A surface crowded with arginine and lysine poses an awkward chemical problem: a binder has to accommodate all that positive charge while fitting the small nonpolar patches in between. The surface here belonged to the protein component of ribonuclease P from Hyphomicrobiales, and the binder was a helical miniprotein of 64 residues. Every structure and outcome described here was computed, and none was measured in an assay.

Target sequence: MKTLKKRSEFLAVAKGVRAARRAFVLQSKCDPDSTCEPRVGYTVTKRTGNSPERNRIRRRLRAAIAAVGADAARPGCDYVLVGRRAALDISFSELKKDLAAGFKRVHNGPDTPKTPGHAARGSRQPATTAGRNAVGPDPR

Starting binder: MDAEMFEEFLDYLYDRFERRYKRYLRENGLNAPEYLNLLQMYLWAEEHYPEEFERVERRFERMQ

Predicted complex (target, then binder):
Amino acid sequence: MKTLKKRSEFLAVAKGVRAARRAFVLQSKCDPDSTCEPRVGYTVTKRTGNSPERNRIRRRLRAAIAAVGADAARPGCDYVLVGRRAALDISFSELKKDLAAGFKRVHNGPDTPKTPGHAARGSRQPATTAGRNAVGPDPR
Amino acid sequence: MDAEMFEEFLDYLYDRFERRYKRYLRENGLNAPEYLNLLQMYLWAEEHYPEEFERVERRFERMQ
């Protein structure tokens, strides 16, 4: 599966749909007019663990994507996996199951049309900022 | 900036904005994994502290 390469690609996905699972947060942004191959990015920051722990989390998330992603990911969609500490110790069978469920959730999950009058995003609608800026996802 | 450098920048931002972001999440009832992640903090900091965000970004870029 191809990877995201730059900041703008990660931030575009961050504004999309999110599903939290035990070992990761899966985020997606899809362009319904695109037939491009799906892409995935990973973020495992220093708050999640020390260097060996973060490398193990990255390896396990990449392996789960290799096992599940070809069937679950859709053309025209970009994804980001935000690693969580439970990815160190969750069984690989459970990790794959959760990843498959995460894909299902972000593809069938809530979108902004279900909440008319919301600007999708952080907390509830950002009451302060006029106009639309970089914040978009529906926080509920 | 490439993906690896972006991840480092997220950590750099976190050192600056952690306390304020966690307070914001707590005060708004959003202390959940969907929001307690650094990509969401990035978007929040850029929106709520745009001038400080720009200064922090410039400082990070000079260090690279």

In the starting model, the binder's first helix ran past target Arg7 and Phe10 and alongside the stretch from target Val44 to Arg47. Its second helix lay against target Leu11, Ala14 and Lys15, and its third reached back to target Arg7. Each mutant carried replacements in the binder and was compared with the incumbent, the best design up to that point.

Phe6→Glu + Gln40→Phe was predicted to weaken binding greatly. Binder Phe6 had rested against target Arg7, Phe10 and Leu11, while Gln40 had hydrogen-bonded to target Arg18, Gln27 and the backbone of Ala14. The mutant could not be placed reliably. A carboxylate in a greasy patch and a ring unable to make those hydrogen bonds were both plausible culprits.

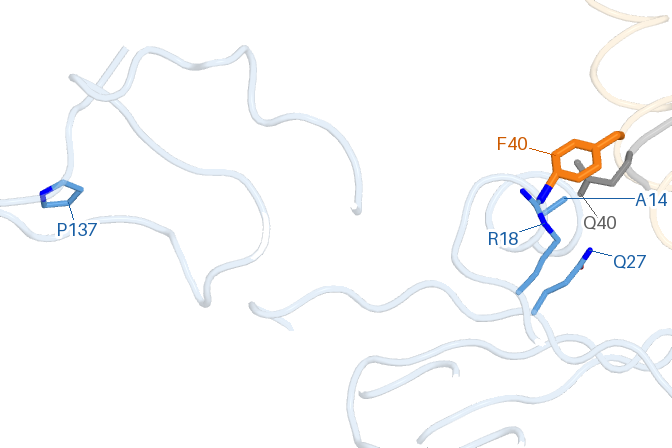
Gln40→Phe near target Ala14, Arg18 and Gln27, with the old side chain in gray, the new one in orange and target residues in blue. Only one of the repeated predictions is pictured each time, with dashes for its possible hydrogen bonds; only those that persist from model to model count as bonds in the text.

Once Phe6→Leu was made, the binder was predicted to grip the target more tightly. Leucine kept the contacts with target Arg7 and Phe10 but gave up Leu11. The binder shifted, its Glu7 meeting target Thr43 and its Leu39 leaving target Ala14. I would infer that a smaller side chain that was still nonpolar let the helix settle better. This mutant became the incumbent.

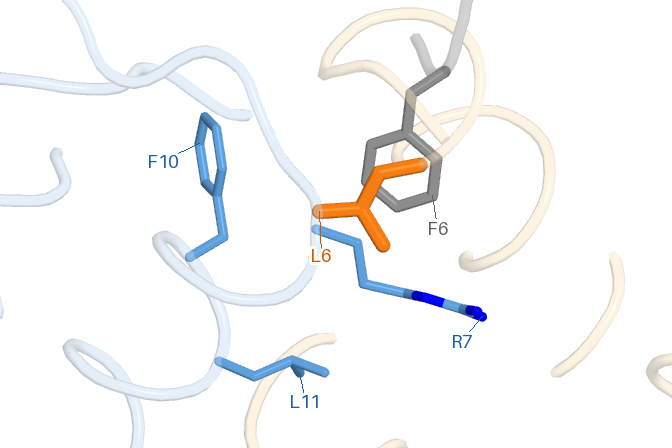
Phe6→Leu beside target Arg7, Phe10 and Leu11.

One would have expected Glu34→Ser + Glu47→Asp to bind more weakly than the incumbent. Binder Glu34, in a loop, had lain against target Arg18 and Ala20, which serine only grazed, and neighboring Pro33 also lost target Ala20. Position 47 made no lasting contact with either side chain, so the loosened loop was the likelier cause.

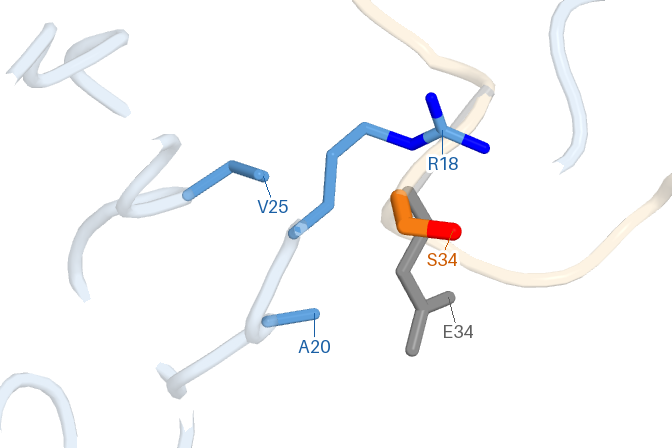
Glu34→Ser near target Arg18, Ala20 and Val25, with the old binder overlaid on the new pose.

Arg20→Glu + Gln40→Phe left a much weaker binder, by prediction. Phenylalanine lay against target Arg18 and Pro116, but the glutamine's hydrogen bonds were gone. Binder position 20 had no persistent partner before or after. Both mutants carrying Phe40 had fared badly, which suggested a need for the amide, although neither tested that replacement alone.

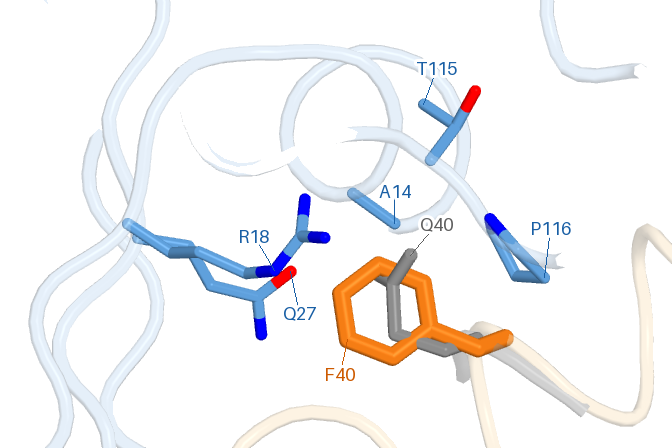
Gln40→Phe among target Ala14, Arg18, Gln27 and Pro116.

Glu34→Gln + Tyr49→Asp weakened the computed binding. Binder Gln34 left target Arg18 and Ala20 and merely brushed Arg84, while position 49 stayed clear of the target. Binder Pro33 again lost target Ala20, and binder Asn37 traded contact with target Val82 for a hydrogen bond to Gln27. Glutamine is nearly the size of glutamate, so the charge may have helped seat this loop, though Asp49 could have contributed to the loss.

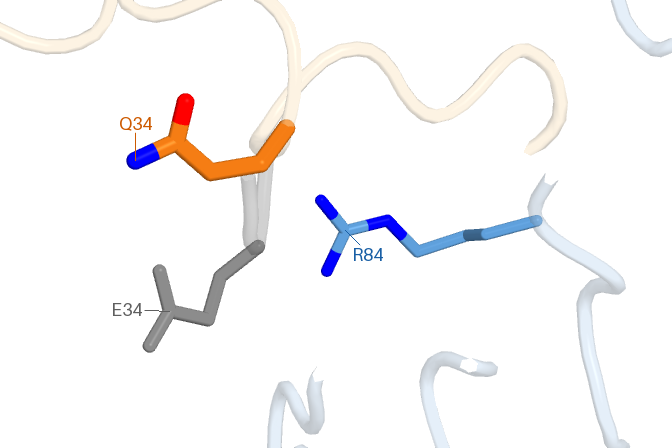
Glu34→Gln near target Arg84, with the old binder overlaid on the new pose.

With Met1→Arg, the modelled grip was looser than the incumbent's. The binder's first residue had lain against target Arg7 and shared a backbone-to-backbone hydrogen bond with it. Arginine kept neither interaction, although binder Phe9 now reached that target residue. Repulsion between the two arginines was a reasonable explanation.

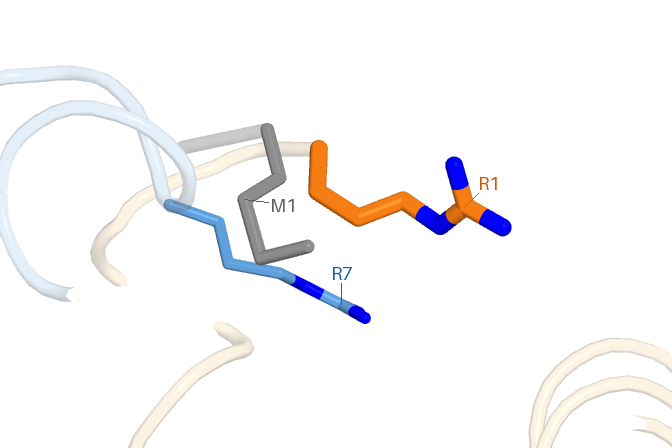
Met1→Arg beside target Arg7.

The Tyr14→Trp + His48→Tyr mutant was expected to bind about as tightly as the incumbent. Binder Trp14 still leaned on target Arg47 but lost the hydrogen bond the tyrosine had made to it. Binder Tyr48 found target Gly117, Gly136 and Pro137, where histidine had held nothing, and binder Glu47 gained a salt bridge to target Arg121. Gains and losses may have cancelled, and the pair was not kept.

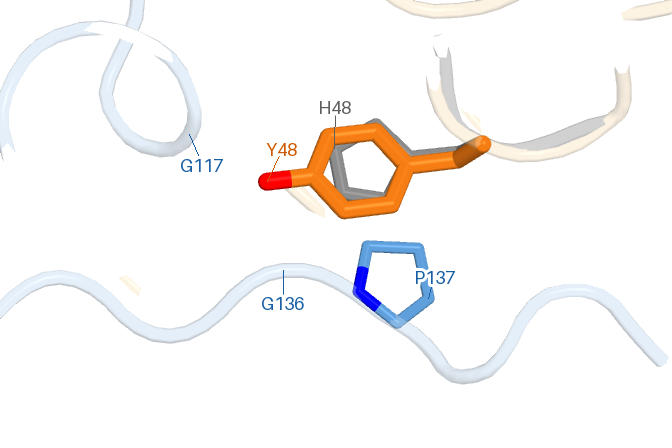
His48→Tyr near target Gly117, Gly136 and Pro137, with the old binder overlaid on the new pose.

Glu47→Asp + Glu57→Lys made for a far weaker binder in the prediction. Binder Glu57, on the third helix, had formed a salt bridge with target Arg7, and lysine put a like charge there instead. Binder Met1 also lost its backbone hydrogen bond to that arginine. Since Asp47 again had no stable partner, the charge reversal was the natural suspect.

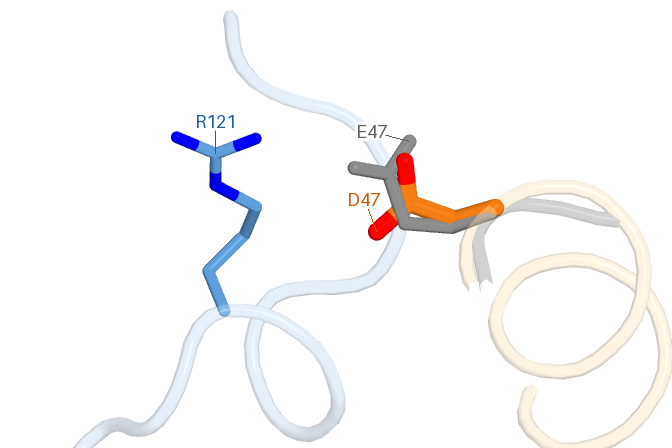
Glu47→Asp near target Arg121, with the old binder overlaid on the new pose.

Ala3→Met + Glu18→Lys sharply weakened predicted binding. Binder Met3 kept alanine's contact with target Phe10 and reached Thr43, but the backbone hydrogen bond to target Lys5 disappeared. Neither residue at binder position 18 engaged the target consistently. The larger side chain may have displaced the start of the helix, and an added lysine probably suited this basic surface poorly.

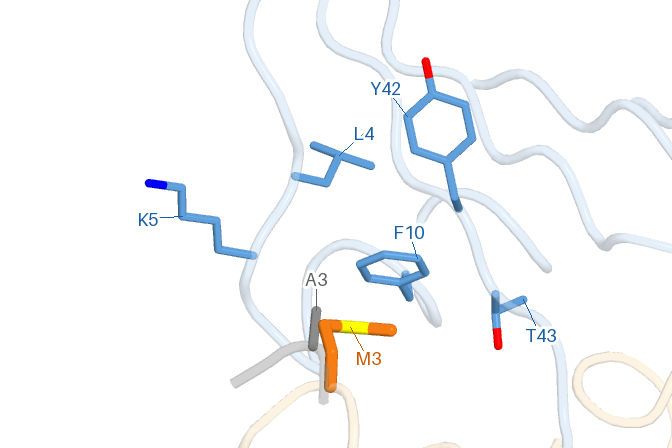
Ala3→Met among target Lys5, Phe10 and Thr43.

After Tyr24→His + His48→Asp, the binder was predicted to hold on more loosely. Neither position had a lasting contact before or after, so direct interactions did not explain the result. The binder did move, its Glu34 losing target Ala20 and its Leu38 losing target Arg47.

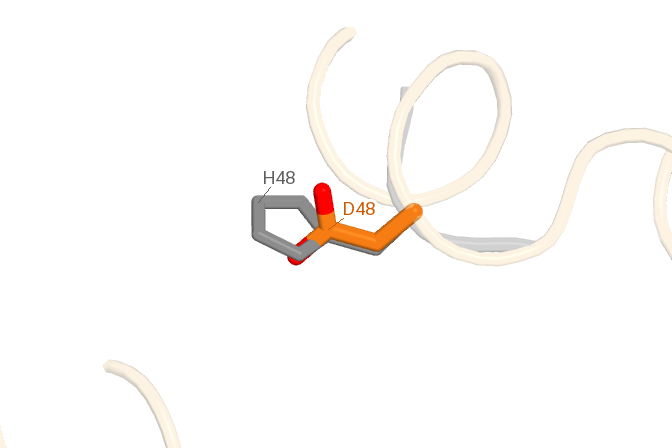
His48→Asp, with the old binder overlaid on the new pose and no target residue close enough to be drawn.

One would have expected far weaker binding from Asp11→Pro + Arg20→Trp. Binder Asp11 had nestled against target Thr45 and Lys46, hydrogen-bonding to the backbone of the latter, while binder Arg20 had no regular partner. No trustworthy arrangement of the complex emerged. Proline would remove the carboxylate and probably disrupt the first helix, though the tryptophan could not be excluded as a cause.

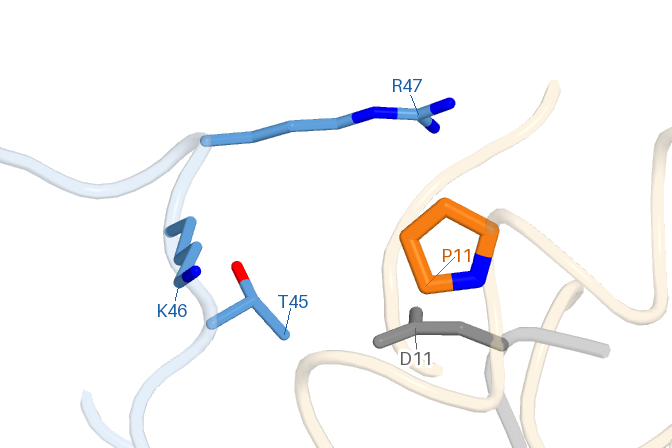
Asp11→Pro beside target Thr45, Lys46 and Arg47.

Arg20→Gly left an about equally good binder, as modelled. The glycine backbone picked up a hydrogen bond to target Asp138, and binder Asp15 gained a salt bridge to target Arg47, but binder Gln40 lost its hydrogen bond to target Arg18. The arginine side chain at position 20 appeared dispensable, which supported blaming the accompanying replacements in the earlier pairs. The incumbent stayed.

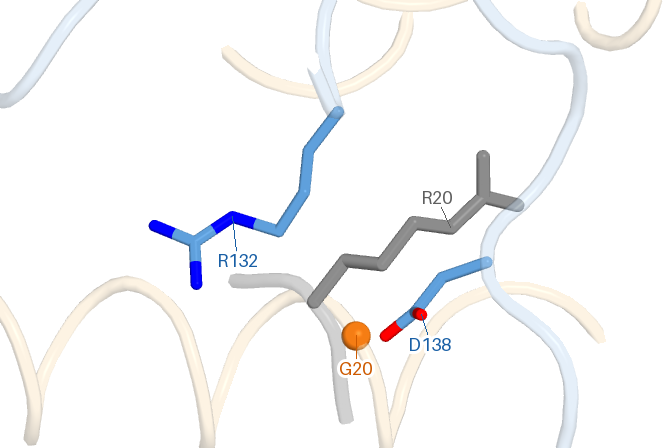
Arg20→Gly near target Arg132 and Asp138.

Leu25→Gly + Tyr35→Arg was computed to weaken binding severely. Binder Leu25 had not engaged the target, and Tyr35 had only skimmed target Arg18 and Pro113. With no dependable model of the new complex, the cause was uncertain. Glycine may have destabilized the first helix, or the added positive charge may have been unwelcome near target Arg18.

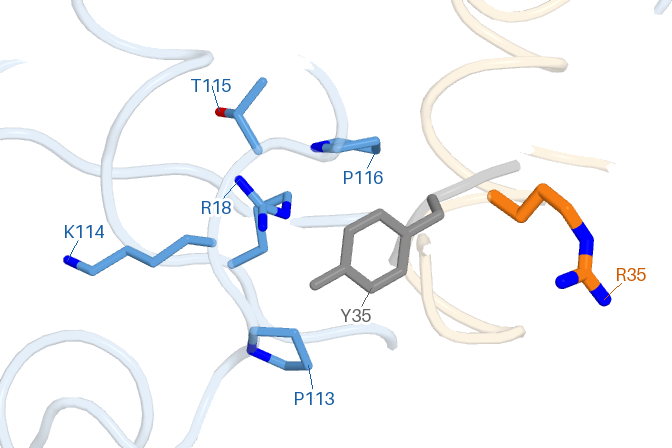
Tyr35→Arg near target Arg18, Pro113 and Pro116, with the mutant overlaid on the earlier design's pose.

Once Asn28→Asp + His48→Asp was introduced, the predicted grip became much looser. Neither original residue had held the target steadily, and the mutant found no convincing placement, so contacts offered no explanation. Both mutants containing Asp48 had lost ground, a caution against adding acid indiscriminately even opposite a basic protein.

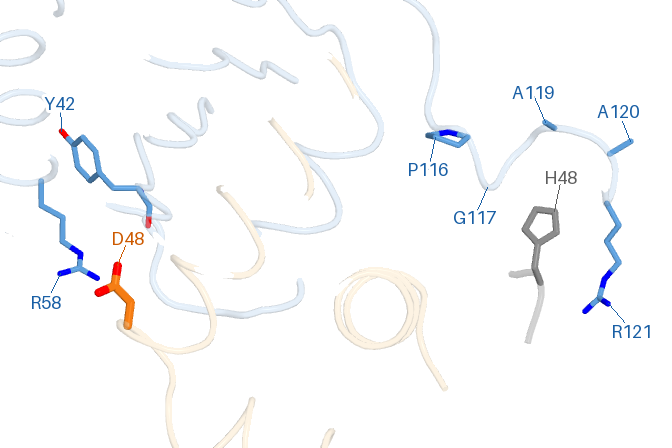
His48→Asp near target Pro116, Gly117 and Arg121, with the mutant overlaid on the earlier design's pose.

The Asn37→Gln + Glu47→Lys mutant was expected to bind much more weakly. Binder Gln37 kept the contact with target Val82 and gained a hydrogen bond to target Gln27, but binder Gln40 lost its own bond to that residue. The longer amide may simply have competed with its neighbor. Binder Lys47 found no firm partner, yet it made the binder less negative, which could also have mattered.

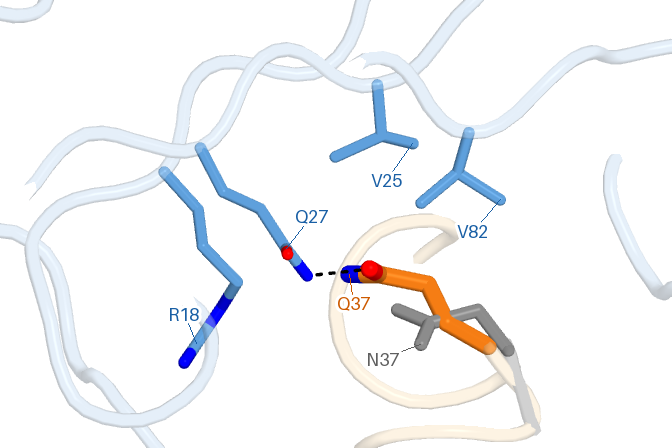
Asn37→Gln among target Arg18, Gln27 and Val82, with the old binder overlaid on the new pose.

Asp15→Glu + Leu38→Pro yielded a stronger binder, by prediction. Binder Pro38 kept leucine's contact with target Thr45 and exchanged Arg47 for Val82. Binder Glu15 only just reached target Arg47, but as the complex shifted, binder Glu18 formed a salt bridge with that arginine and binder Tyr14 met target Thr45. Proline is well tolerated at the start of a helix, where this one sat, and may have allowed a closer fit. The credit could not be divided, and both replacements passed into the new incumbent.

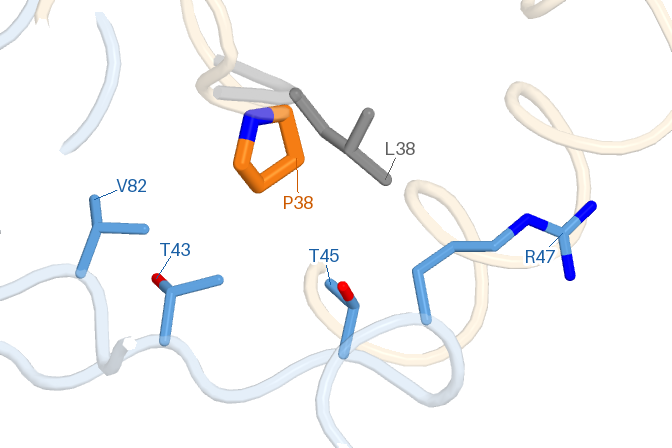
Leu38→Pro among target Thr43, Thr45, Arg47 and Val82.

Ala3→Asp weakened predicted binding drastically. Aspartate still touched target Phe10, but the backbone hydrogen bond to target Lys5 was lost, as it had been with methionine, and binder Leu39 came away from target Phe10. Both larger residues had cost the same bond, so I would infer that space was tight, with a charge beside the aromatic ring an added burden here.

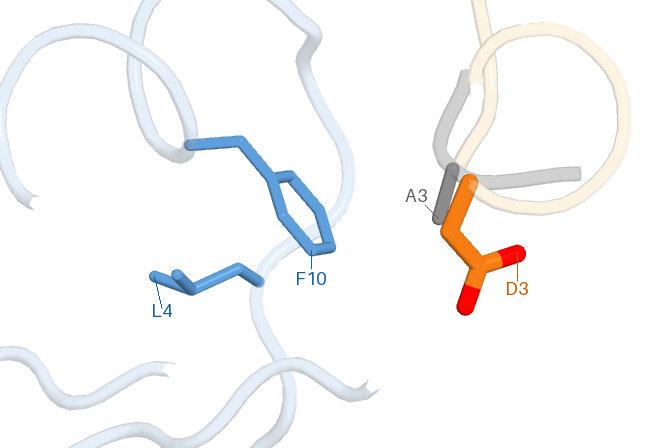
Ala3→Asp near target Leu4 and Phe10, with the old binder overlaid on the new pose.

With Met1→Ile, the binder was computed to grip far more loosely than the incumbent. Isoleucine scarcely reached target Arg7, and the backbone hydrogen bond was gone. Because this uncharged residue lost the bond just as arginine had, repulsion could not be the whole story at this position. Methionine's slender, flexible, neutral chain seemed particularly suited to lying along the target's arginine.

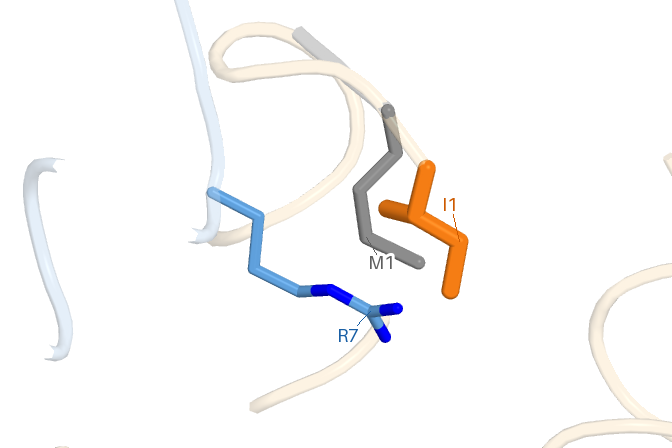
Met1→Ile beside target Arg7, with the old binder overlaid on the new pose.

The best design overall was therefore Phe6→Leu + Asp15→Glu + Leu38→Pro, which had a confidently modelled interface and was predicted to bind better than the starting design.

Final binder: MDAEMLEEFLDYLYERFERRYKRYLRENGLNAPEYLNPLQMYLWAEEHYPEEFERVERRFERMQ

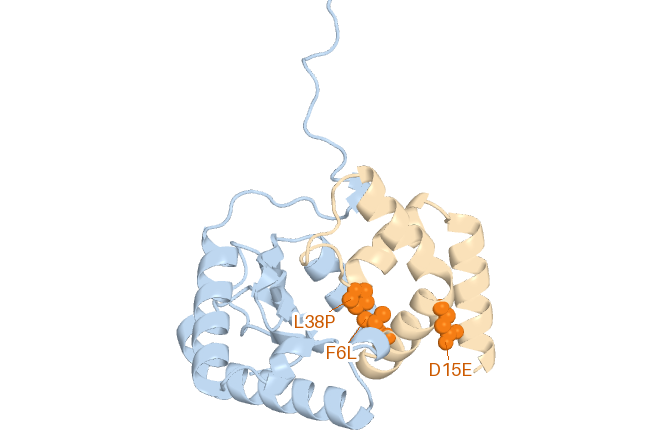
The final complex, with the target in pale blue, the binder in pale orange and the side chains that differ from the start as orange spheres.

Taken together, the predictions favored a binder that surrounded target Arg7, with Met1 alongside it, Tyr42 hydrogen-bonding to it and Glu57 balancing its charge. Near target Phe10 they favored modest nonpolar side chains: alanine at binder position 3, where the backbone bonded to target Lys5, and leucine over phenylalanine at position 6. These three single replacements at positions 3 and 1 that lost a backbone bond were the clearest warnings, since most other evidence came from pairs.

The favored design also put acids where they had definite partners, with binder Glu7 at target Arg58 and the Val44 backbone, Asp11 at the target Lys46 backbone, and Glu18 at target Arg47. It retained binder Glu34 in the loop over target Ala20, and the Gln40 amide among target Ala14, Arg18 and Gln27. Compact Pro38, which arrived together with Glu15, fitted against target Thr45 and Val82. The predictions argued against bulk or charge at position 3, replacing Met1 with a branched or basic residue, and, more tentatively, losing the amide at 40, turning acids into lysines, or putting proline in the middle of the first helix.